Biochemist: The target is the antirestriction protein of the Enterobacter cloacae complex: MENITPGPVTASRVPDELRAGFWSRHIGTAPQWYALEHHIQDTMTRMSPGYRPGHWHYCTLSNGGIFILPDAAEDTLWPMCNTLFGRDACLSTPAAGMTASLMTYALQAYQTESDTLIGHYHRLRAFIVQHPEAQDILSLIDAGQTT

The starting minibinder is: MKSIIEQAEELLEKYPEYEDEYDDDEDILDFDFDEADEPEALRFLAHKLSRALRMAKKGGKYEIVAELIAALLVDLFIQYLERLARR

Predicted starting complex, target first:
Amino acid sequence: MENITPGPVTASRVPDELRAGFWSRHIGTAPQWYALEHHIQDTMTRMSPGYRPGHWHYCTLSNGGIFILPDAAEDTLWPMCNTLFGRDACLSTPAAGMTASLMTYALQAYQTESDTLIGHYHRLRAFIVQHPEAQDILSLIDAGQTT
Amino acid sequence: MKSIIEQAEELLEKYPEYEDEYDDDEDILDFDFDEADEPEALRFLAHKLSRALRMAKKGGKYEIVAELIAALLVDLFIQYLERLARR
Repeated sequence: MENITPGPVTASRVPDELRAGFWSRHIGTAPQWYALEHHIQDTMTRMSPGYRPGHWHYCTLSNGGIFILPDAAEDTLWPMCNTLFGRDACLSTPAAGMTASLMTYALQAYQTESDTLIGHYHRLRAFIVQHPEAQDILSLIDAGQTT
Repeated sequence: MKSIIEQAEELLEKYPEYEDEYDDDEDILDFDFDEADEPEALRFLAHKLSRALRMAKKGGKYEIVAELIAALLVDLFIQYLERLARR
């Protein structure tokens, strides 16, 4: 019996020598692409008490997506709050980064009607749903229940 | 059950005093919620909610993102209405 499913989406850290041009390479056709990292870090500031702005690491996904995460130990737990929905979670560093990235893609895609950022939203979400913390991440992001 | 789009439509109909003409270039991420008073925030949010409704009507891959954004904007709008009512 064979169960043929698509392989999992994998993530890779972008090495330091490839950080220059990262944003233009992946989202350069999106309006205001040059501000996206700043917007992601602002999202993290709004969602996580005690977060301090700093260096972030860039990741690429095997499905063509991207996300970024704070420069901290991967098992650091970040309190994350979405006060709009009254929901809280404690997320690892990569999960917190994914949350801030996904929320920002949605907001900026909405603001600019960008097909590029809508595509990145869906590609990152595909990675998130396979992640061990998916339920906690999505509880912070998804406003309603599906029927 | 009301969808988030229906909830957003009803909310805008209930509070027409916050309908305003905003430049579509102003980014929700750049709006200074700390400096704005509640009526200014409500006018900004109502404008952005109207845009989310138009985006949802485009369908396809826009619909899921527009609904998620509409939910955030509805929740923000309600929070600011509650802050204003407490004054």

Structural biologist: Every structure and binding outcome here is computed, and none is measured.

Biochemist: Binder D27 rests on target Q111, and binder L73 grazes target Y110. If built, would D27G/L73I outbind the starting sequence?

Structural biologist: Probably not; they are predicted to be even, so the parent sequence stays. G27 hardly reaches target Q111 and binder D24 loses its hydrogen bond there, suggesting both contacts are dispensable.

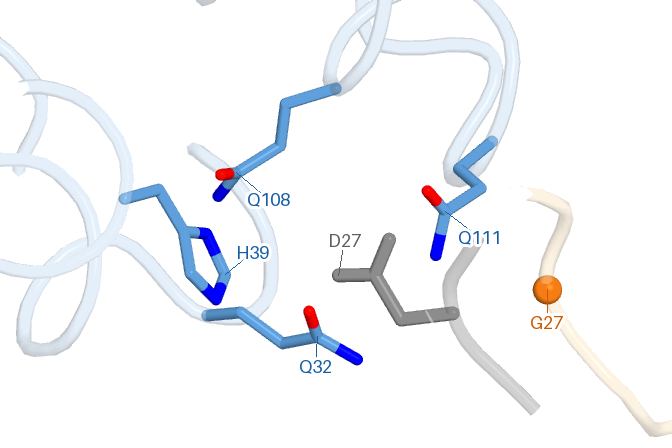
D27G near target Q32, H39, Q108 and Q111, with the old side chain gray, the new orange and the target blue. Only one of the repeated predictions is pictured each time, with dashes for its possible hydrogen bonds; the discussion ignores those that don't recur across predictions.

Biochemist: How should A52R/D75N/L76I rank? The original residues touch target Y110, F85 and L84, respectively.

Structural biologist: Far below the parent sequence in predicted binding. No reliable pose emerges. Arginine may crowd target Y110, but the replacements cannot be separated.

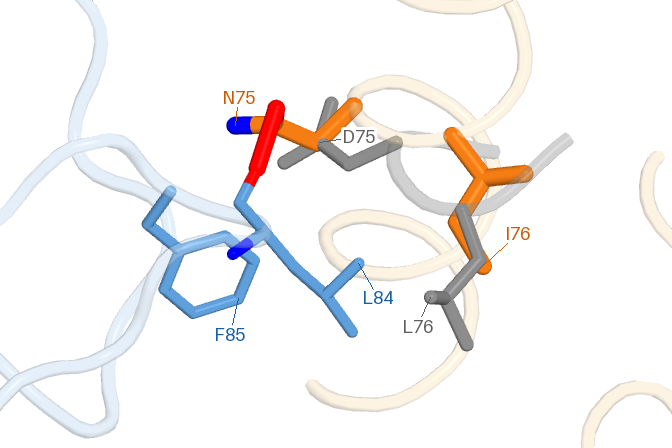
D75N/L76I beside target L84 and F85.

Biochemist: Binder D34 and E67 make no steady target contact. Does binding drop with D34E/E67K?

Structural biologist: No, it is predicted to stay level. Neither new side chain engages the target, which probably explains the tolerance.

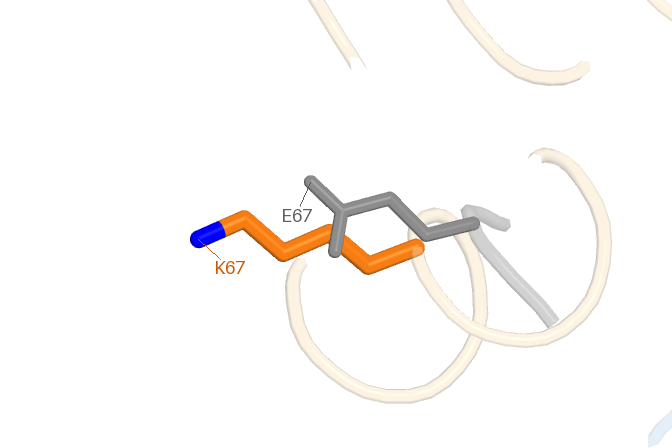
E67K, with no target residue close enough to draw.

Biochemist: What's the verdict on D27G/I69V? Binder D27 touches target Q111, and I69, in binder helix 3, meets target A106, L107 and Y110.

Structural biologist: Indifferent: no real predicted change. Valine loses target A106 but keeps the others, so a smaller hydrophobic residue seems sufficient.

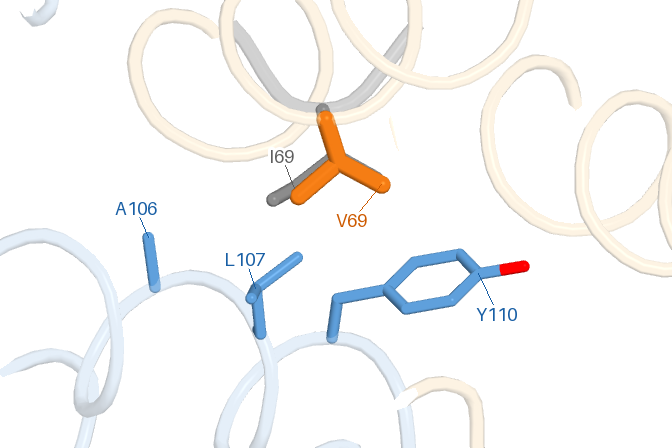
I69V beside target A106, L107 and Y110.

Biochemist: Would D27T/A52Y/I69F beat the parent sequence? It alters those same positions, plus the alanine against target Y110.

Structural biologist: Probably not; it is predicted to fall short. Its placement is uncertain, perhaps because aromatic rings overfill the space around target Y110.

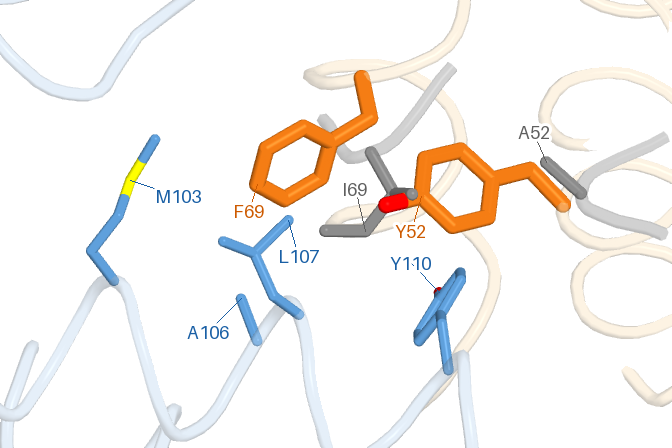
A52Y/I69F near target M103, A106, L107 and Y110.

Biochemist: Binder I28 brushes target L107 and Q111, while binder L76 contacts target L84. Where does I28T/L76F rank?

Structural biologist: Far below the parent sequence, by prediction. There is no dependable pose, so contacts cannot explain the loss.

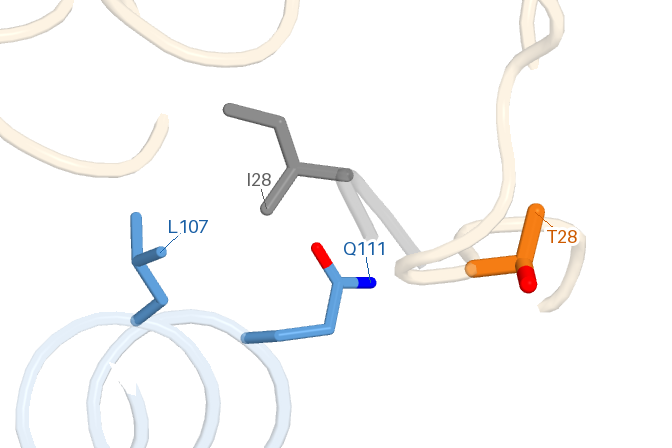
I28T laid onto the earlier design's pose, near target L107 and Q111.

Biochemist: Does R51K/I64E/I69V lower binding? Binder R51 hydrogen-bonds to the target backbone at Y110 and Q111 and pairs with E113. Binder I64 touches target H122, and I69 the patch around target L107.

Structural biologist: No, predicted binding rises, and this becomes the parent sequence. K51 and V69 both stay against target Y110, while E64 hydrogen-bonds to target Y121 and forms a salt bridge with R125. Glutamate plausibly suits those polar neighbors better than isoleucine, though its effect is not isolated.

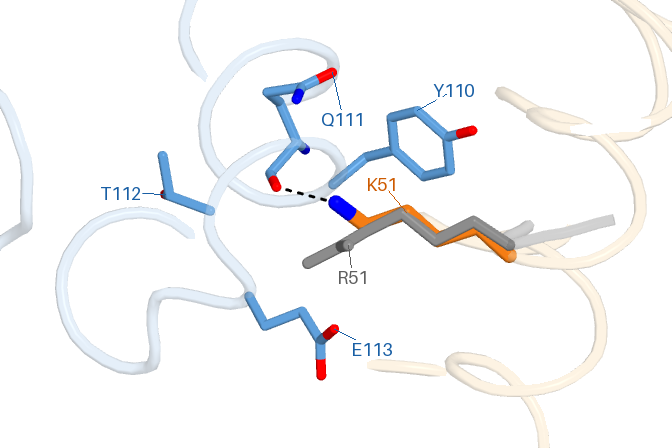
R51K beside target Y110, Q111, T112 and E113.

Biochemist: What's the verdict on L29Y/F31Y/K61R? In the binder's loops, L29 contacts target R46 and L107, F31 has no steady partner, and K61 contacts target H122.

Structural biologist: Indifferent: computed binding hardly changes. Y29 adds packing on target H39 and R46, Y31 stays unengaged, and R61 approaches the like-charged target R123. Gain and repulsion may cancel.

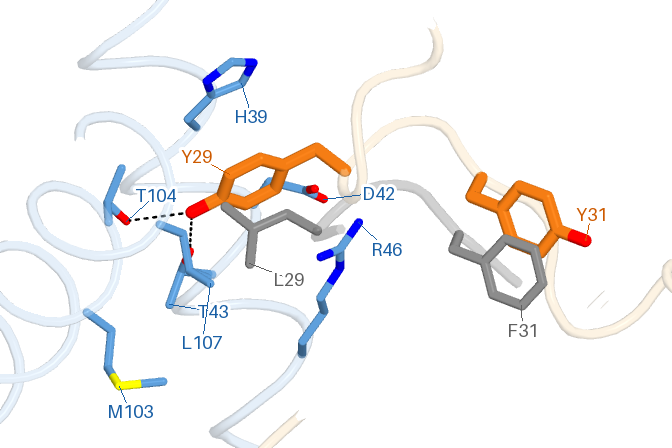
L29Y/F31Y with nearby target residues, including H39, R46 and L107.

Biochemist: In binder helix 2, L49 grazes target Y110 and K58 pairs with target E113. Would L49R/K58E bind better?

Structural biologist: Probably not; weaker binding is predicted. R49 remains peripheral and E58 loses the salt bridge. An acid likely suits target E113 poorly, although arginine could also disturb the binder's own packing.

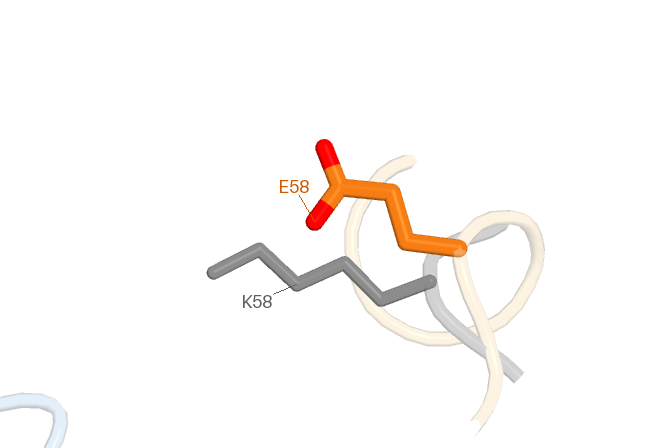
K58E, with the old binder laid onto the new pose and no target residue close enough to draw.

Biochemist: How does L29F/K61S rank? Binder L29 still meets target R46 and L107, and binder K61 meets target H122.

Structural biologist: Above the parent sequence in predicted binding, so it takes over. F29 lies against target H39, T104, L107 and Q108, while S61 keeps the backbone hydrogen bond to target H122. The ring's broader packing may help, but serine's share is unknown.

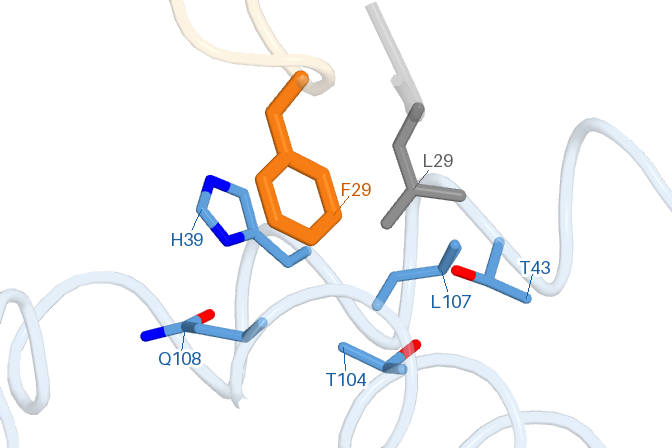
L29F among target H39, T43, T104, L107 and Q108.

Biochemist: Binder E19 has no steady contact, K58 pairs with target E113, and L72 touches target F85. Does binding fall with E19V/K58R/L72H?

Structural biologist: No, it is predicted to rise, and all three carry forward. V19 stays unengaged and R58 keeps the salt bridge. H72 meets target F85, M103, I141 and A143, hydrogen-bonding to the I141 backbone. A ring that both packs and bonds may suit this site, though it cannot take sole credit.

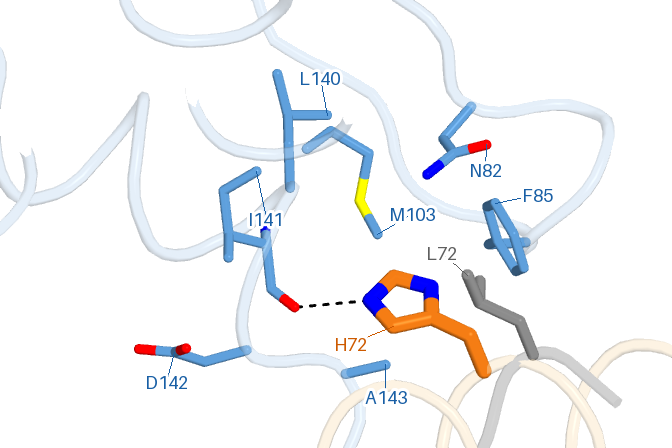
L72H with surrounding target residues, including F85, M103, I141 and A143.

Biochemist: What's the verdict on I4V/D75A? Binder I4, in helix 1, lacks a steady contact, and binder D75 only skims target F85.

Structural biologist: Favorable: stronger predicted binding, and a new parent sequence. A75 settles against target L84 and F85, while V4 just brushes target G144 and Q145. Removing a charge beside hydrophobic residues is a plausible reason, though not an isolated one.

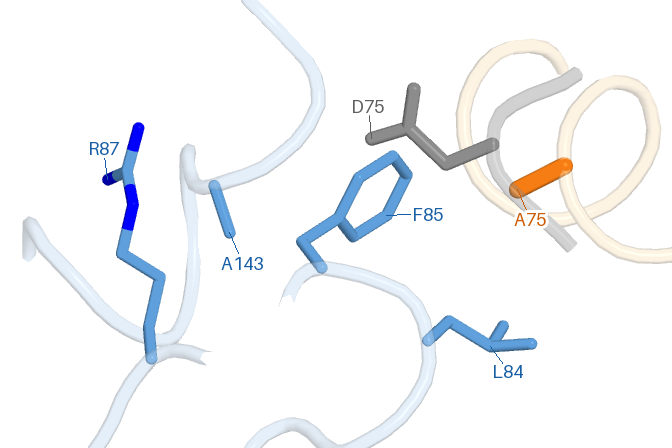
D75A near target L84, F85, R87 and A143.

Biochemist: Binder I28 has packing and a backbone hydrogen bond with target Q111, and binder L68 leans on target Y121. Would I28A/L68V do better?

Structural biologist: Probably not; modelled binding falls short. A28 scarcely reaches target Q111, and V68 contacts target I141 instead of Y121. The shorter side chains probably fill these sites less well.

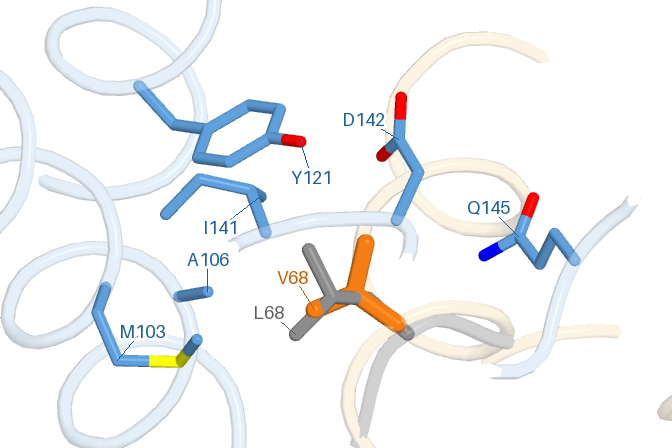
L68V with neighboring target residues, including Y121 and I141.

Biochemist: Where does E64D/A66G/E67K rank? Binder E64 engages target Y121, H122 and R125; binder A66 has no steady partner, and E67 grazes target Q145.

Structural biologist: Level with the parent sequence in the predictions, so it is not kept. D64 only brushes target H122, and the other two gain nothing. The contacts don't explain the tie, which cautions against calling the E64 salt bridge essential.

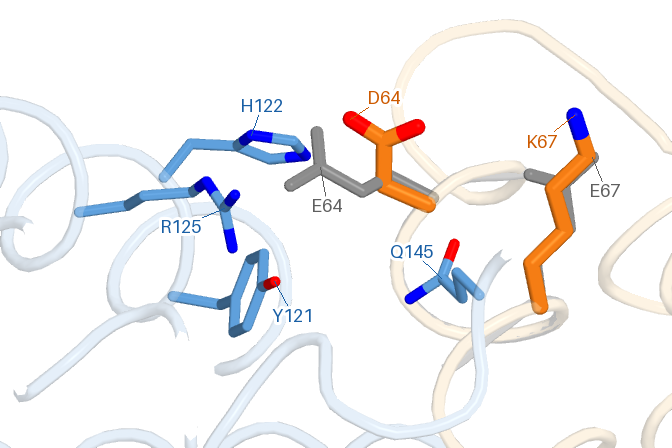
E64D/E67K near target Y121, H122, R125 and Q145.

Biochemist: Does D27V/Y62R/L76Y weaken binding? Binder D27 contacts target Q32 and Q111, and binder L76 touches target L84. Binder Y62 hydrogen-bonds to target E113 and D115 and rests on I118.

Structural biologist: Yes, predicted binding goes down. V27 loses the hydrogen bond to target Q32, while Y76 retains target L84. R62 forms a salt bridge with target D115, which may not make up for the tyrosine's bonds to the target backbone.

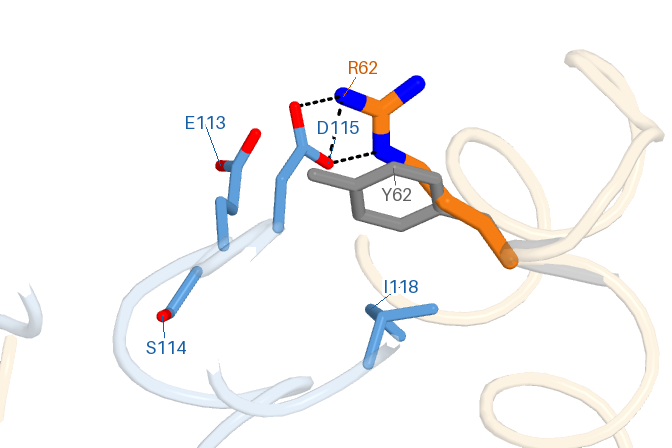
Y62R beside target E113, S114, D115 and I118.

Biochemist: What's the verdict on E64Q/L68D/H72V? Binder E64 pairs with target R125, and binder L68 touches target Y121. Binder H72 now bonds to target N82 and contacts L84, F85 and M103.

Structural biologist: Unfavorable: weaker predicted binding. Q64 loses the salt bridge, and V72 hardly reaches its neighbors. D68 hydrogen-bonds to target Y121 but sits near the target's acidic D142. Repulsion and lost packing may both contribute.

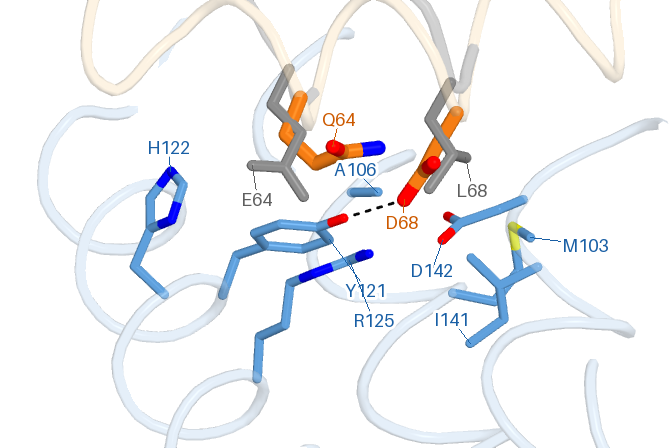
E64Q/L68D with nearby target residues, including Y121, R125, I141 and D142.

Biochemist: Binder D27 bonds to target Q32, E64 to target Y121 and R125, and binder A71 touches target G144. Would D27L/E64P/A71L beat the parent sequence?

Structural biologist: Probably not; it is predicted to fall far short. L27 and P64 lose those bonds, although L71 adds target Q145. Since aspartate at binder position 64 sheds the same contacts without an overall penalty, proline may be distorting helix 3, or the leucines may contribute.

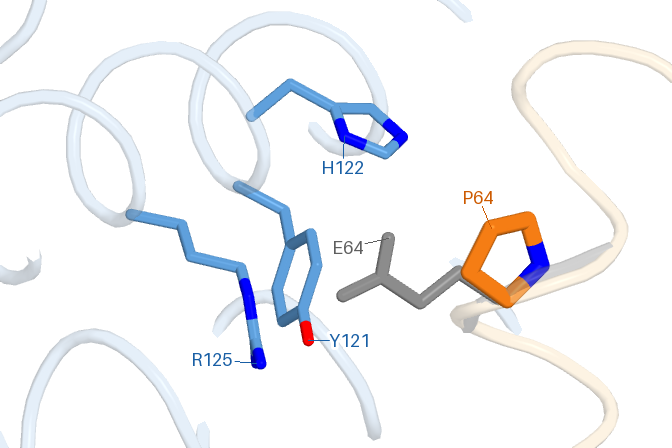
E64P beside target Y121, H122 and R125.

Biochemist: How does S61A/E67N rank? Binder S61 has a backbone hydrogen bond with target H122, and binder E67 skims target Q145.

Structural biologist: Level in predicted binding, so the parent sequence stays. Both contacts persist, probably because neither needs a particular side chain.

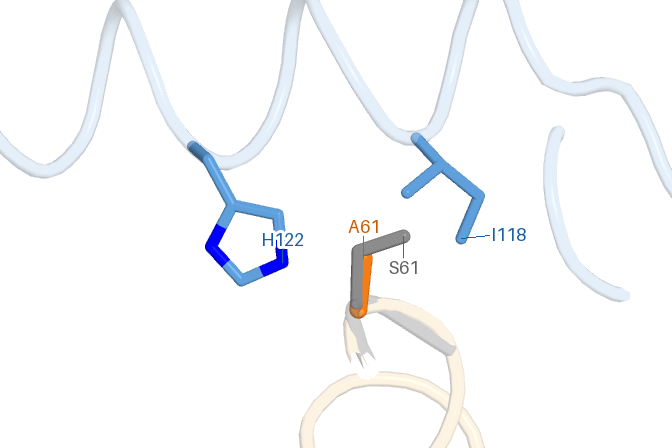
S61A near target I118 and H122.

Biochemist: Which design comes out best overall?

Structural biologist: The one carrying I4V/E19V/L29F/R51K/K58R/S61 in place of K61, together with I64E/V69 in place of I69 and L72H/D75A. It has a confidently modelled interface and is predicted to bind far better than the start: MKSVIEQAEELLEKYPEYVDEYDDDEDIFDFDFDEADEPEALRFLAHKLSKALRMAKRGGSYEEVAELVAAHLVALFIQYLERLARR

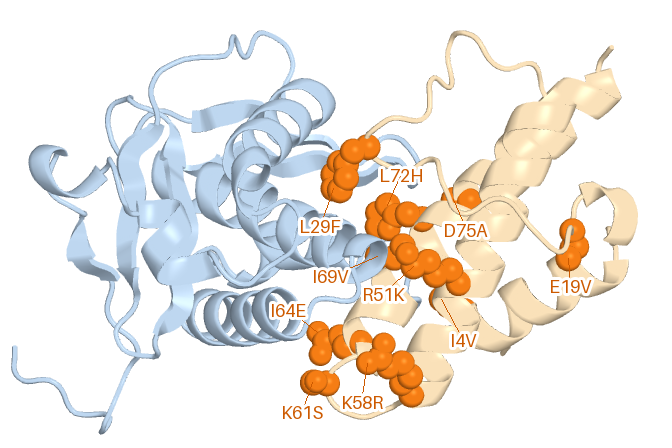
The final complex, with the target pale blue, the binder pale orange and side chains that differ from the start as orange spheres.

Biochemist: What does this target want from a binder?

Structural biologist: The predictions favor close packing around target L107, Y110 and Y121, supplied by the binder's aromatic F29, small A52 and nonpolar M55, V65, L68 and V69. Binder I28, K48 and K51 hydrogen-bond to target Q111. Near the acidic target E113 and D115, they favor a positive residue at binder position 58 and tyrosine at 62. Binder E64 complements target R125, though aspartate is tolerated. Against target L84 and F85, they favor binder H72, a small uncharged A75 and L76.

Because the replacements come in groups, the warnings are tentative. The predictions disfavor bulk at binder positions 52 and 69, acids at 58 and 68, proline at 64, shorter side chains at 28, 68 and 72, and replacing Y62 or L76.